# Side-chain swaps in a minibinder against a zinc ribbon domain-containing protein

The target is a zinc ribbon domain-containing protein, or possibly one domain of it.

Target sequence: MRDPALVRSIGAPEMPPLRLPSTPEARVPVIAAVLSAIRESDTAFEATSVLRELPGRYLAVRRAVDQRDDARLELYLTPALLEQWRLSRPPEAEQTAGSGDPSVQEARLVWAERLLWEDRLTVGIDSLTTAGEEVHALTEYWTLARRRGVQTPSGPAPTECPSCGAPVGAGEDVCRYCEAELPGALHGWLLDRVDEDVDWYEGPAGFVV

Starting binder sequence: SSERPARVRPIMDAFEAEHPATSRSDRRVYAILRDGLFDGEPPTPADQREVQREARRNPAYGRLIARLAAV

The two are predicted to dock like this:
Amino acid sequence: MRDPALVRSIGAPEMPPLRLPSTPEARVPVIAAVLSAIRESDTAFEATSVLRELPGRYLAVRRAVDQRDDARLELYLTPALLEQWRLSRPPEAEQTAGSGDPSVQEARLVWAERLLWEDRLTVGIDSLTTAGEEVHALTEYWTLARRRGVQTPSGPAPTECPSCGAPVGAGEDVCRYCEAELPGALHGWLLDRVDEDVDWYEGPAGFVV
Amino acid sequence: SSERPARVRPIMDAFEAEHPATSRSDRRVYAILRDGLFDGEPPTPADQREVQREARRNPAYGRLIARLAAV
Repeated sequence: MRDPALVRSIGAPEMPPLRLPSTPEARVPVIAAVLSAIRESDTAFEATSVLRELPGRYLAVRRAVDQRDDARLELYLTPALLEQWRLSRPPEAEQTAGSGDPSVQEARLVWAERLLWEDRLTVGIDSLTTAGEEVHALTEYWTLARRRGVQTPSGPAPTECPSCGAPVGAGEDVCRYCEAELPGALHGWLLDRVDEDVDWYEGPAGFVV
Repeated sequence: SSERPARVRPIMDAFEAEHPATSRSDRRVYAILRDGLFDGEPPTPADQREVQREARRNPAYGRLIARLAAV
């Protein structure tokens, strides 16, 4: 009865399945070109910093879903995904007793796109979640979207919230006291879709005439 | 590097000169592109789908959108 996967909690998107090239040889050059293009217009952007901060964001989102905390989710989800979740979630009376917090084992960049109005990063996230006495291993794919023109904050992480002056702990992306966003690598990046599976397609391995 | 609207404007102006929109659909899609790139807000999902449909149907718009995305 427990459903530890985020995609089951928020519903599947109505869009076609996520389709990506199956091999690193097909993906890596495309990813590298997109990341380079982003850095040309956003010099503080680093994909490794996004991947490093994402486990904290993953945990915060999973907790907010479990707690039905729409205000918190609004900080992390696109409006479209938030609306999808509000429409698809089970009634609170049917919600089962919770699992423990998920533990992210790995986050890896599997795709990147530079689109007309936004950039997108797709991250494979491997996690362990305790449900009762069982441990469940999951792989989920997060597609993050950021509007073109948004800049990654540069400089050292603050020790005090810029909005309210309260102390800031290491790795926090939202102030514990006033809930303002804190500067970080995930600034402007919002979760737009979650998938359990990717439709890994194979193109021609090479073309010989 | 220049702000993106300044880099986009010559591309949009050259396209309009070479491919003046004569159909209602093309005029609407061009307006969606111009407003979205210069006004700072993304178009609605419905408008984005309309742009994508025109890019598939009209090779000139397909090439324009690819150039704009690269900038």

All structures and outcomes here come from computational prediction, and none has been confirmed by experiment.

## The binder's loop and helix 3 at target W117

The first variant applies P43A to the starting binder, which is the initial working design. Binder P43 sits in the loop before helix 3 and rests against target W117. Computed binding is essentially unchanged, and the swap is not kept. A43 still meets W117, while binder R4 stops packing against target R148. The proline ring itself appears dispensable for the W117 contact.

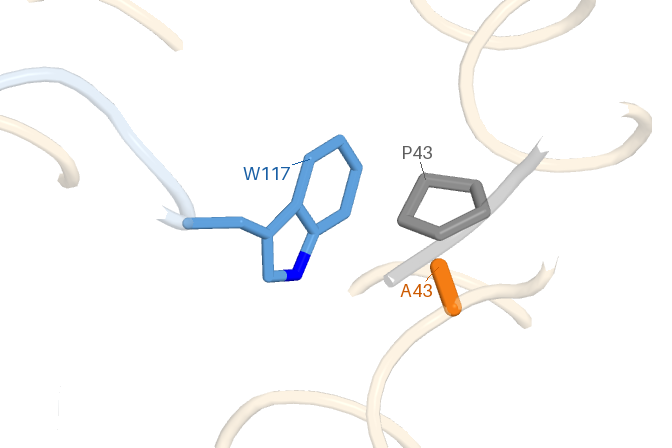
P43A beside target W117, with the old side chain in gray, the new one in orange and the target in blue. These views use one predicted model apiece and draw its polar contacts as dashes; some don't hold up in repeat predictions, and the text doesn't count them.

Next comes E41S/P42Y/L68V. In the binder's loop, E41 grazes target R147 and P42 lies against it, while L68 in helix 4 contacts target L116. Computed binding stays about level, so the working design stands.

The binder shifts its pose. Y42 packs against target W117 and R147 and hydrogen-bonds to the latter, S41 has no lasting partner, and V68 only brushes W117. Binder P45 reaches target R120, and binder Q48 gains target L115 and a hydrogen bond to the W117 backbone. Binder R4, however, loses its hold on L116 and R148, so gains and losses may cancel.

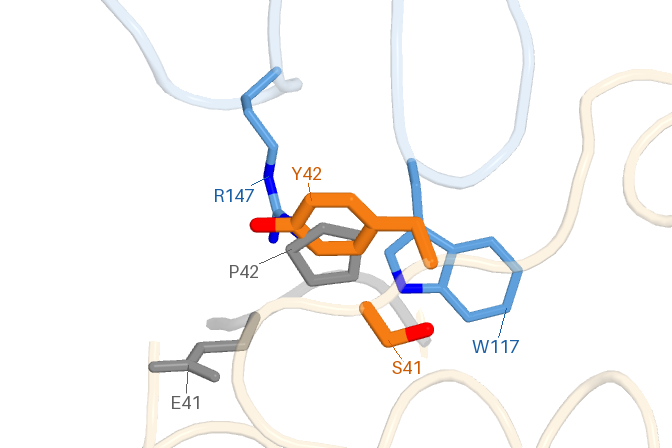
P42Y and E41S with target W117 and R147.

V51I adds a carbon to a helix 3 side chain that leans on target W117. There is no real change in computed binding, and valine stays. I51 keeps the contact, but binder Q48 loses its own with W117, which suggests that the extra bulk only redistributes the packing.

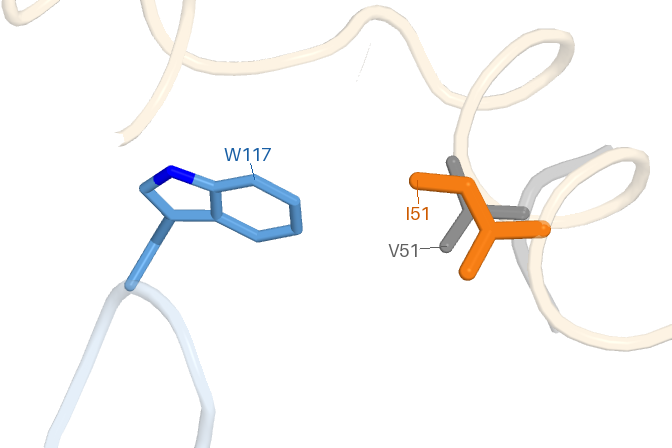
V51I next to target W117.

E41A/P43L/Q48F replaces binder E41, at the edge of target R147, along with P43 and Q48, which both touch target W117. Computed binding goes down, and the variant is dropped. No reliable bound arrangement emerges, so the new contacts cannot be read. Larger side chains might crowd the tryptophan, but no single swap can be blamed.

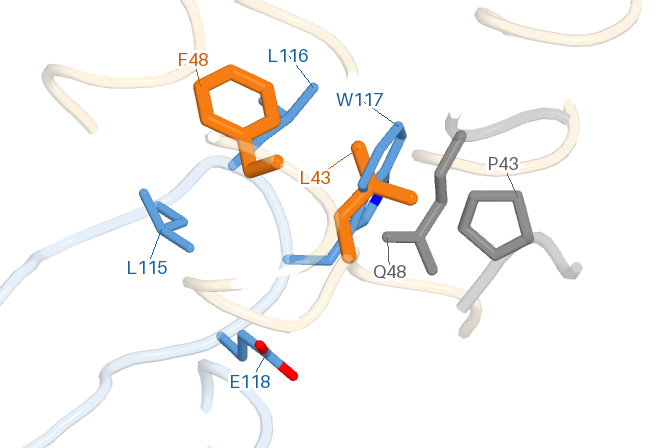
Q48F and P43L, overlaid on the earlier design's pose, with target L115, L116, W117 and E118.

## Around target L116, R147 and R148

In L37I/P42S/V71M, the binder's original L37 in helix 2 lightly touches target L116 and W117. P42 rests on target R147, and the terminal V71 hydrogen-bonds through its backbone to target R148. With these swaps computed binding goes down, and none is retained. The binder's placement is too uncertain for contacts to explain the loss.

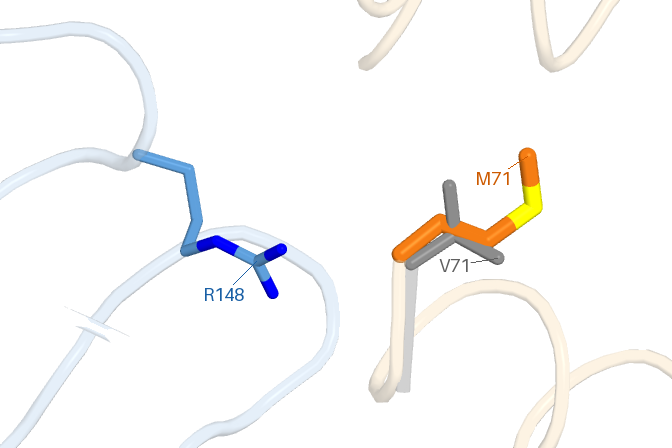
V71M near target R148.

Q52Y changes a helix 3 glutamine that has no consistent contact with the target. Computed binding goes up sharply, and this variant becomes the working design.

Y52 lies against target L116 and hydrogen-bonds to its backbone. Target W117 also gains a hydrogen bond to the backbone of binder G36 and packing from binder L37 and P42, although binder R4 no longer packs against R148. Tyrosine probably suits this site because its ring can cover a hydrophobic leucine while its hydroxyl reaches the loop's polar backbone. Since the swap is made alone, the gain belongs to it.

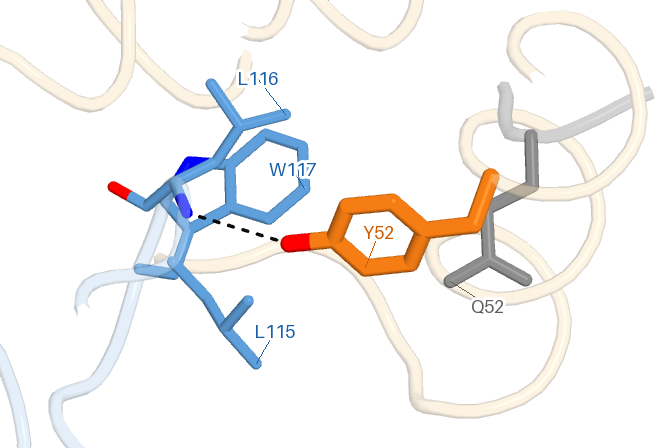
Q52Y with target L115, L116 and W117.

A17R/P42E/A69I spans three parts of the binder. A17 in helix 1 is out of contact, and P42 touches target W117 and R147. A69 in helix 4 meets target L115 and hydrogen-bonds through its backbone to target R148. Computed binding goes up, and all three swaps join the working design.

E42 stays against W117 and forms a salt bridge with R147. I69 keeps the backbone bond and spreads across target R114, L115 and L116, and binder Y52 now reaches L115 too. R17 remains off the interface. Charge pairing and broader hydrophobic coverage are both plausible causes, but their shares cannot be separated.

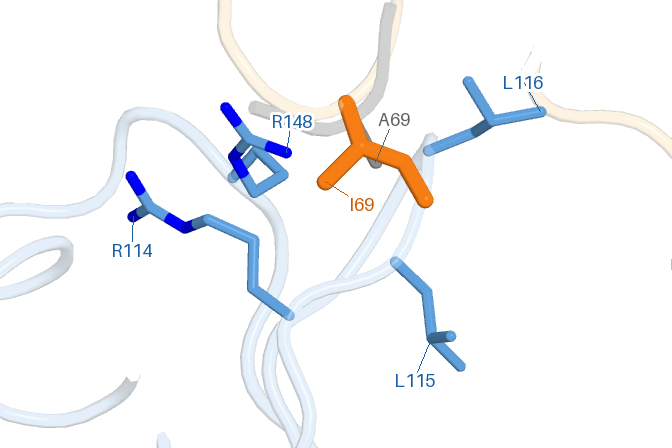
A69I with target R114, L115, L116 and R148.

## The periphery and the contacts along target L115 to W117

T22A alters a binder loop residue that does not engage the target. Computed binding holds steady, and threonine is retained. A22 makes no contact either, which is probably why the swap matters little.

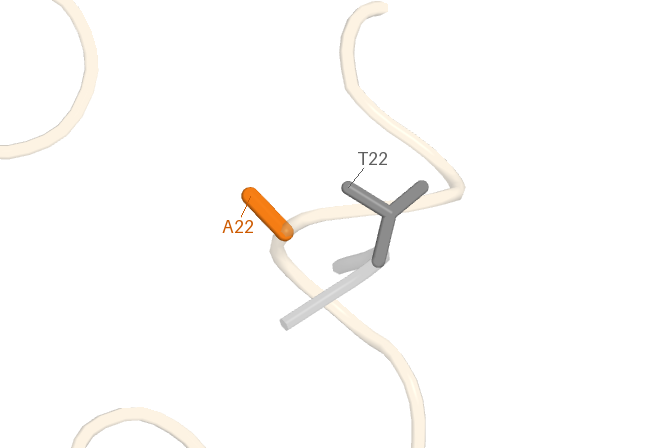
T22A, with the old binder overlaid on the new pose and no target residue near enough to draw.

R27K exchanges one positive side chain for another at a helix 2 position with no regular target partner. The result is about the same computed binding, and the swap is set aside. K27 likewise finds no partner, so the target presumably meets much the same surface.

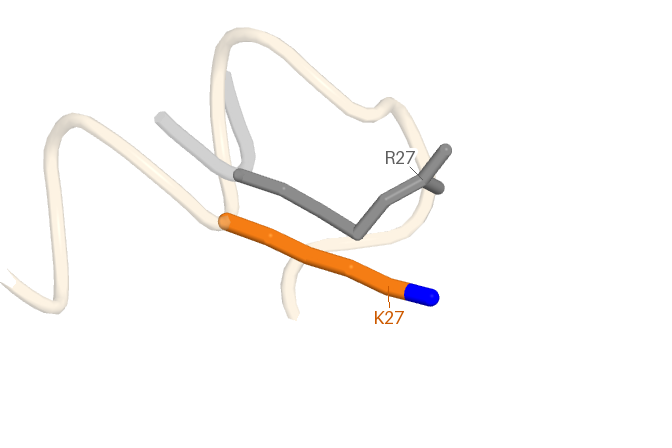
R27K, with no target residue close enough to show.

G36A/Y52E/I69A/V71A follows. Binder G36 hydrogen-bonds through its backbone to target W117, and Y52 covers L115 and L116 while bonding to the L116 backbone. Binder I69 spans target R114 to L116 and bonds to R148, which binder V71 just grazes. Computed binding goes down steeply, and the working design is unchanged.

The prediction gives no dependable pose. Glutamate likely replaces the aromatic ring poorly beside two leucines, and alanine at 69 offers less hydrophobic surface. A methyl group at 36 could also obstruct the approach to W117. None of these explanations is tested separately.

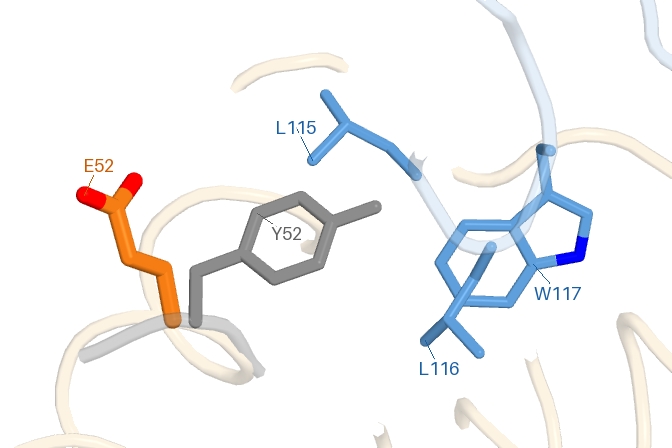
Y52E, overlaid on the earlier design's pose, with target L115, L116 and W117.

In R56A/N58D/R67Q, binder R56 in helix 3 lies against target F207, whereas loop residue N58 and helix 4 residue R67 lack stable contacts. Computed binding hardly moves, and the swaps are not adopted. A56 only skims F207, and D58 and Q67 stay out of contact. The F207 contact therefore seems to contribute little.

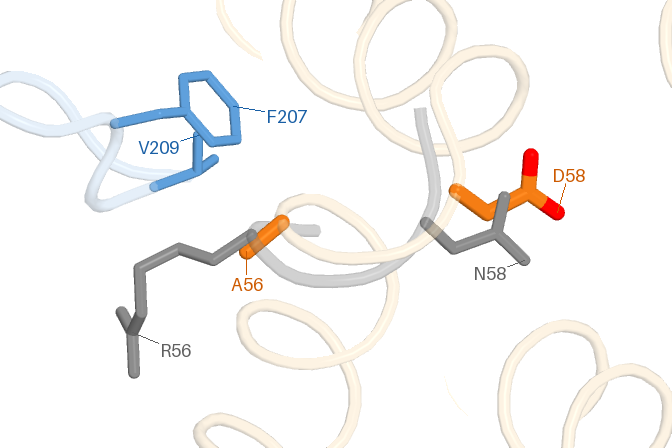
R56A and N58D with target F207 and V209.

R4K/E42F/P43M/V51F starts with binder R4 in helix 1, which hydrogen-bonds to the target L116 backbone and sits near the similarly charged R148. Binder E42 pairs with target R147, both E42 and P43 touch W117, and V51 brushes L116 and W117. Computed binding goes down by a wide margin, and the variant is discarded.

The binder cannot be placed with confidence. Phenylalanine at 42 cannot form the salt bridge, three bulkier side chains may overfill the space around W117, and lysine may not reproduce arginine's hydrogen bond. Any of these could contribute.

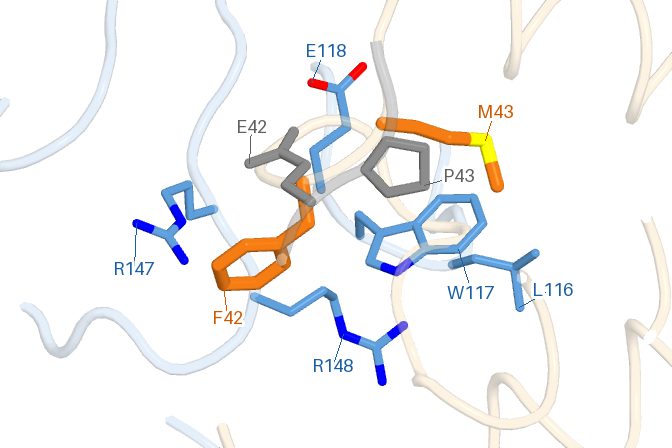
E42F and P43M, overlaid on the earlier design's pose, with target L116, W117, E118, R147 and R148.

## Packing around target L116 and the scaffold beyond it

Of the binder residues replaced in V8I/F38V/R53A/I65V, only I65 in helix 4 has a steady target contact, with L116. V8, F38 and R53 belong to helices 1, 2 and 3. Here computed binding goes up, and the working design takes all four swaps.

V65 still meets L116, binder L37 now packs against it as well, and the other three swapped positions remain out of contact. The smaller valine may let the helices settle around L116, though indirect effects from the other swaps could equally be responsible.

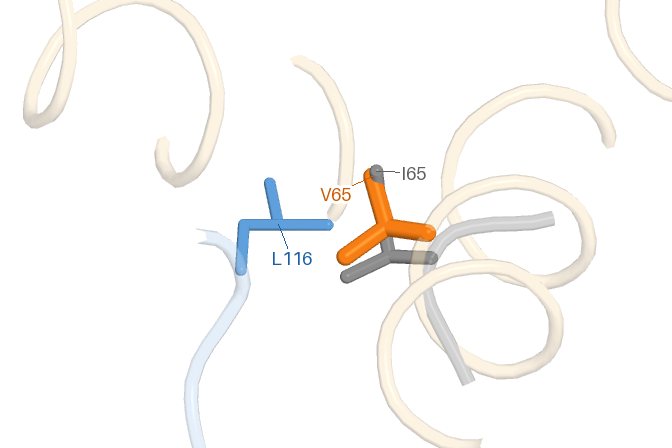
I65V beside target L116.

A31G/R56A/A60V changes positions in helices 2, 3 and 4, none of which consistently touches the target in the present working design. Computed binding is about the same, so nothing is carried forward. The replacements gain no contacts, and the result again suggests that binder R56 is dispensable.

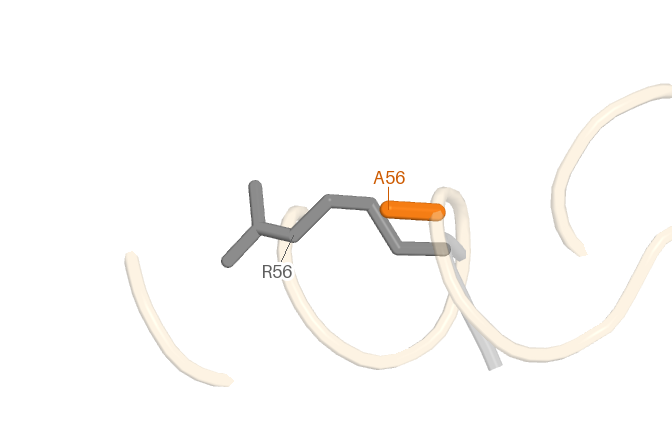
R56A, with no target residue within drawing range.

L37M/P43A/Y52F alters binder L37, which touches target L116 and W117, and P43, which touches W117. It also removes the hydroxyl from Y52, which covers L115 and L116 and bonds to the L116 backbone. Computed binding goes down heavily, and the swaps are rejected.

M37 and A43 keep their predecessors' partners, but F52 loses the hydrogen bond and moves its packing to W117. Binder V51 gains contact with W117, while G36 loses its bond to that residue and V65 leaves L116. Because P43A alone was neutral earlier, the missing hydroxyl is the leading suspect, probably because it anchors the ring at L116. A role for L37M cannot be excluded.

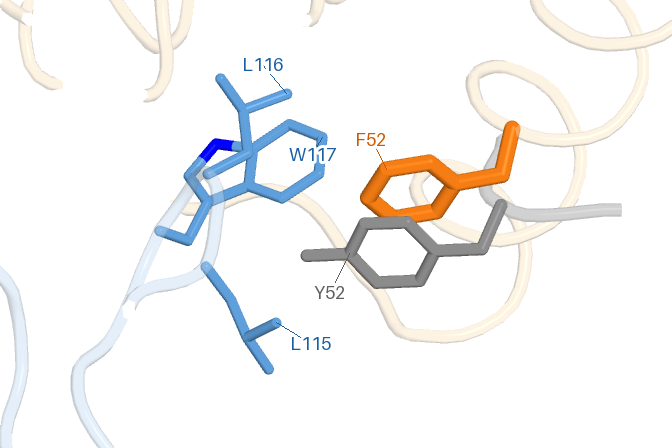
Y52F with target L115, L116 and W117.

V65Y puts an aromatic ring where the binder's valine rests on target L116. Computed binding goes down sharply, and V65 stays. Y65 still touches L116, but binder Y52 loses both its packing and its hydrogen bond there. The large ring seems to displace a more valuable neighbor, whereas valine and isoleucine each leave room for it.

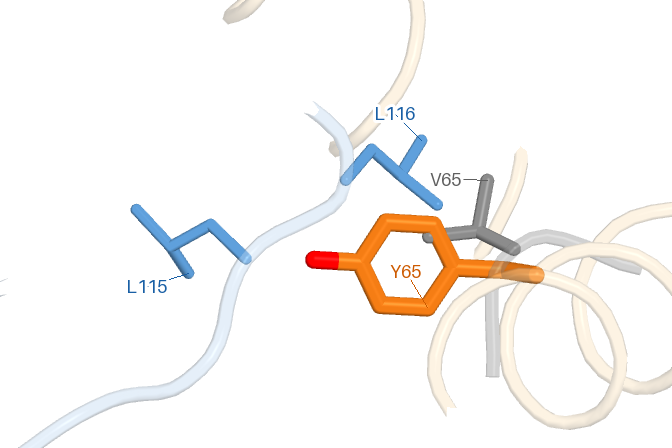
V65Y with target L115 and L116.

T22A is tried again on the current working design, where this binder loop residue still has no target partner. Computed binding shows no appreciable change, and the swap is left out. A22 also stays clear of the target, consistent with a position that plays little part in the interface.

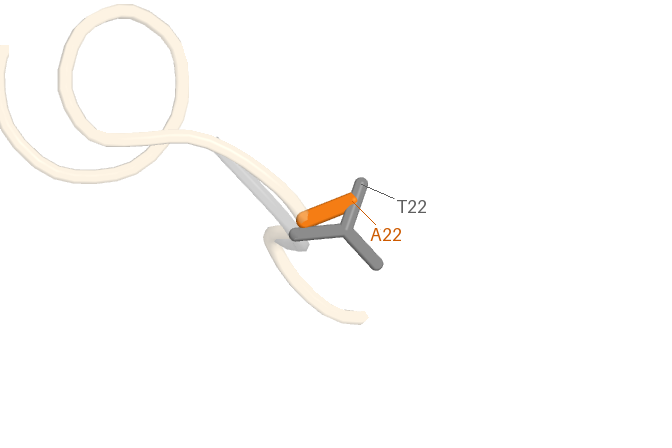
T22A, with the old binder superimposed on the new pose and no target residue close enough to appear.

## The whole interface

The best design overall carries V8I/A17R/F38V/P42E/Q52Y/R53A/I65V/A69I. Its computed binding is far above that of the start, and its interface is predicted with confidence.

Final binder sequence: SSERPARIRPIMDAFEREHPATSRSDRRVYAILRDGLVDGEEPTPADQREVYAEARRNPAYGRLVARLIAV

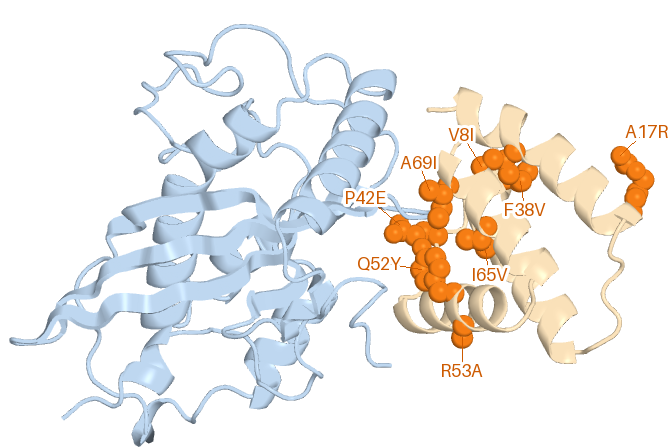
The whole final complex, with the target in pale blue, the binder in pale orange and side chains that differ from the start as orange spheres.

The predictions favor a binder that surrounds the target's L115, L116 and W117 loop with hydrophobic side chains while hydrogen-bonding to its backbone. The clearest preference is for tyrosine at binder position 52, which does both. Binder L37, V65 and L68 complete the packing around L116, and R4 bonds to its backbone. Target W117 is held by binder L37, P43 and Q48 and by the backbone of G36.

Beside this core, the favored design has a negative side chain at 42 to pair with target R147. It also has isoleucine at 69, covering target R114 to L116 while its backbone bonds to R148. These choices, like valine at 65, arrived with other swaps and are less firmly established than Y52.

The predictions argue against crowding Y52, so position 65 is best kept compact and aliphatic. They also disfavor the combinations that replace Y52 or load several larger side chains around W117. Swaps confined to outlying positions such as 22, 27 and 56 leave computed binding about level, so the priority is to preserve the close fit and hydrogen bonds at target L116 and W117.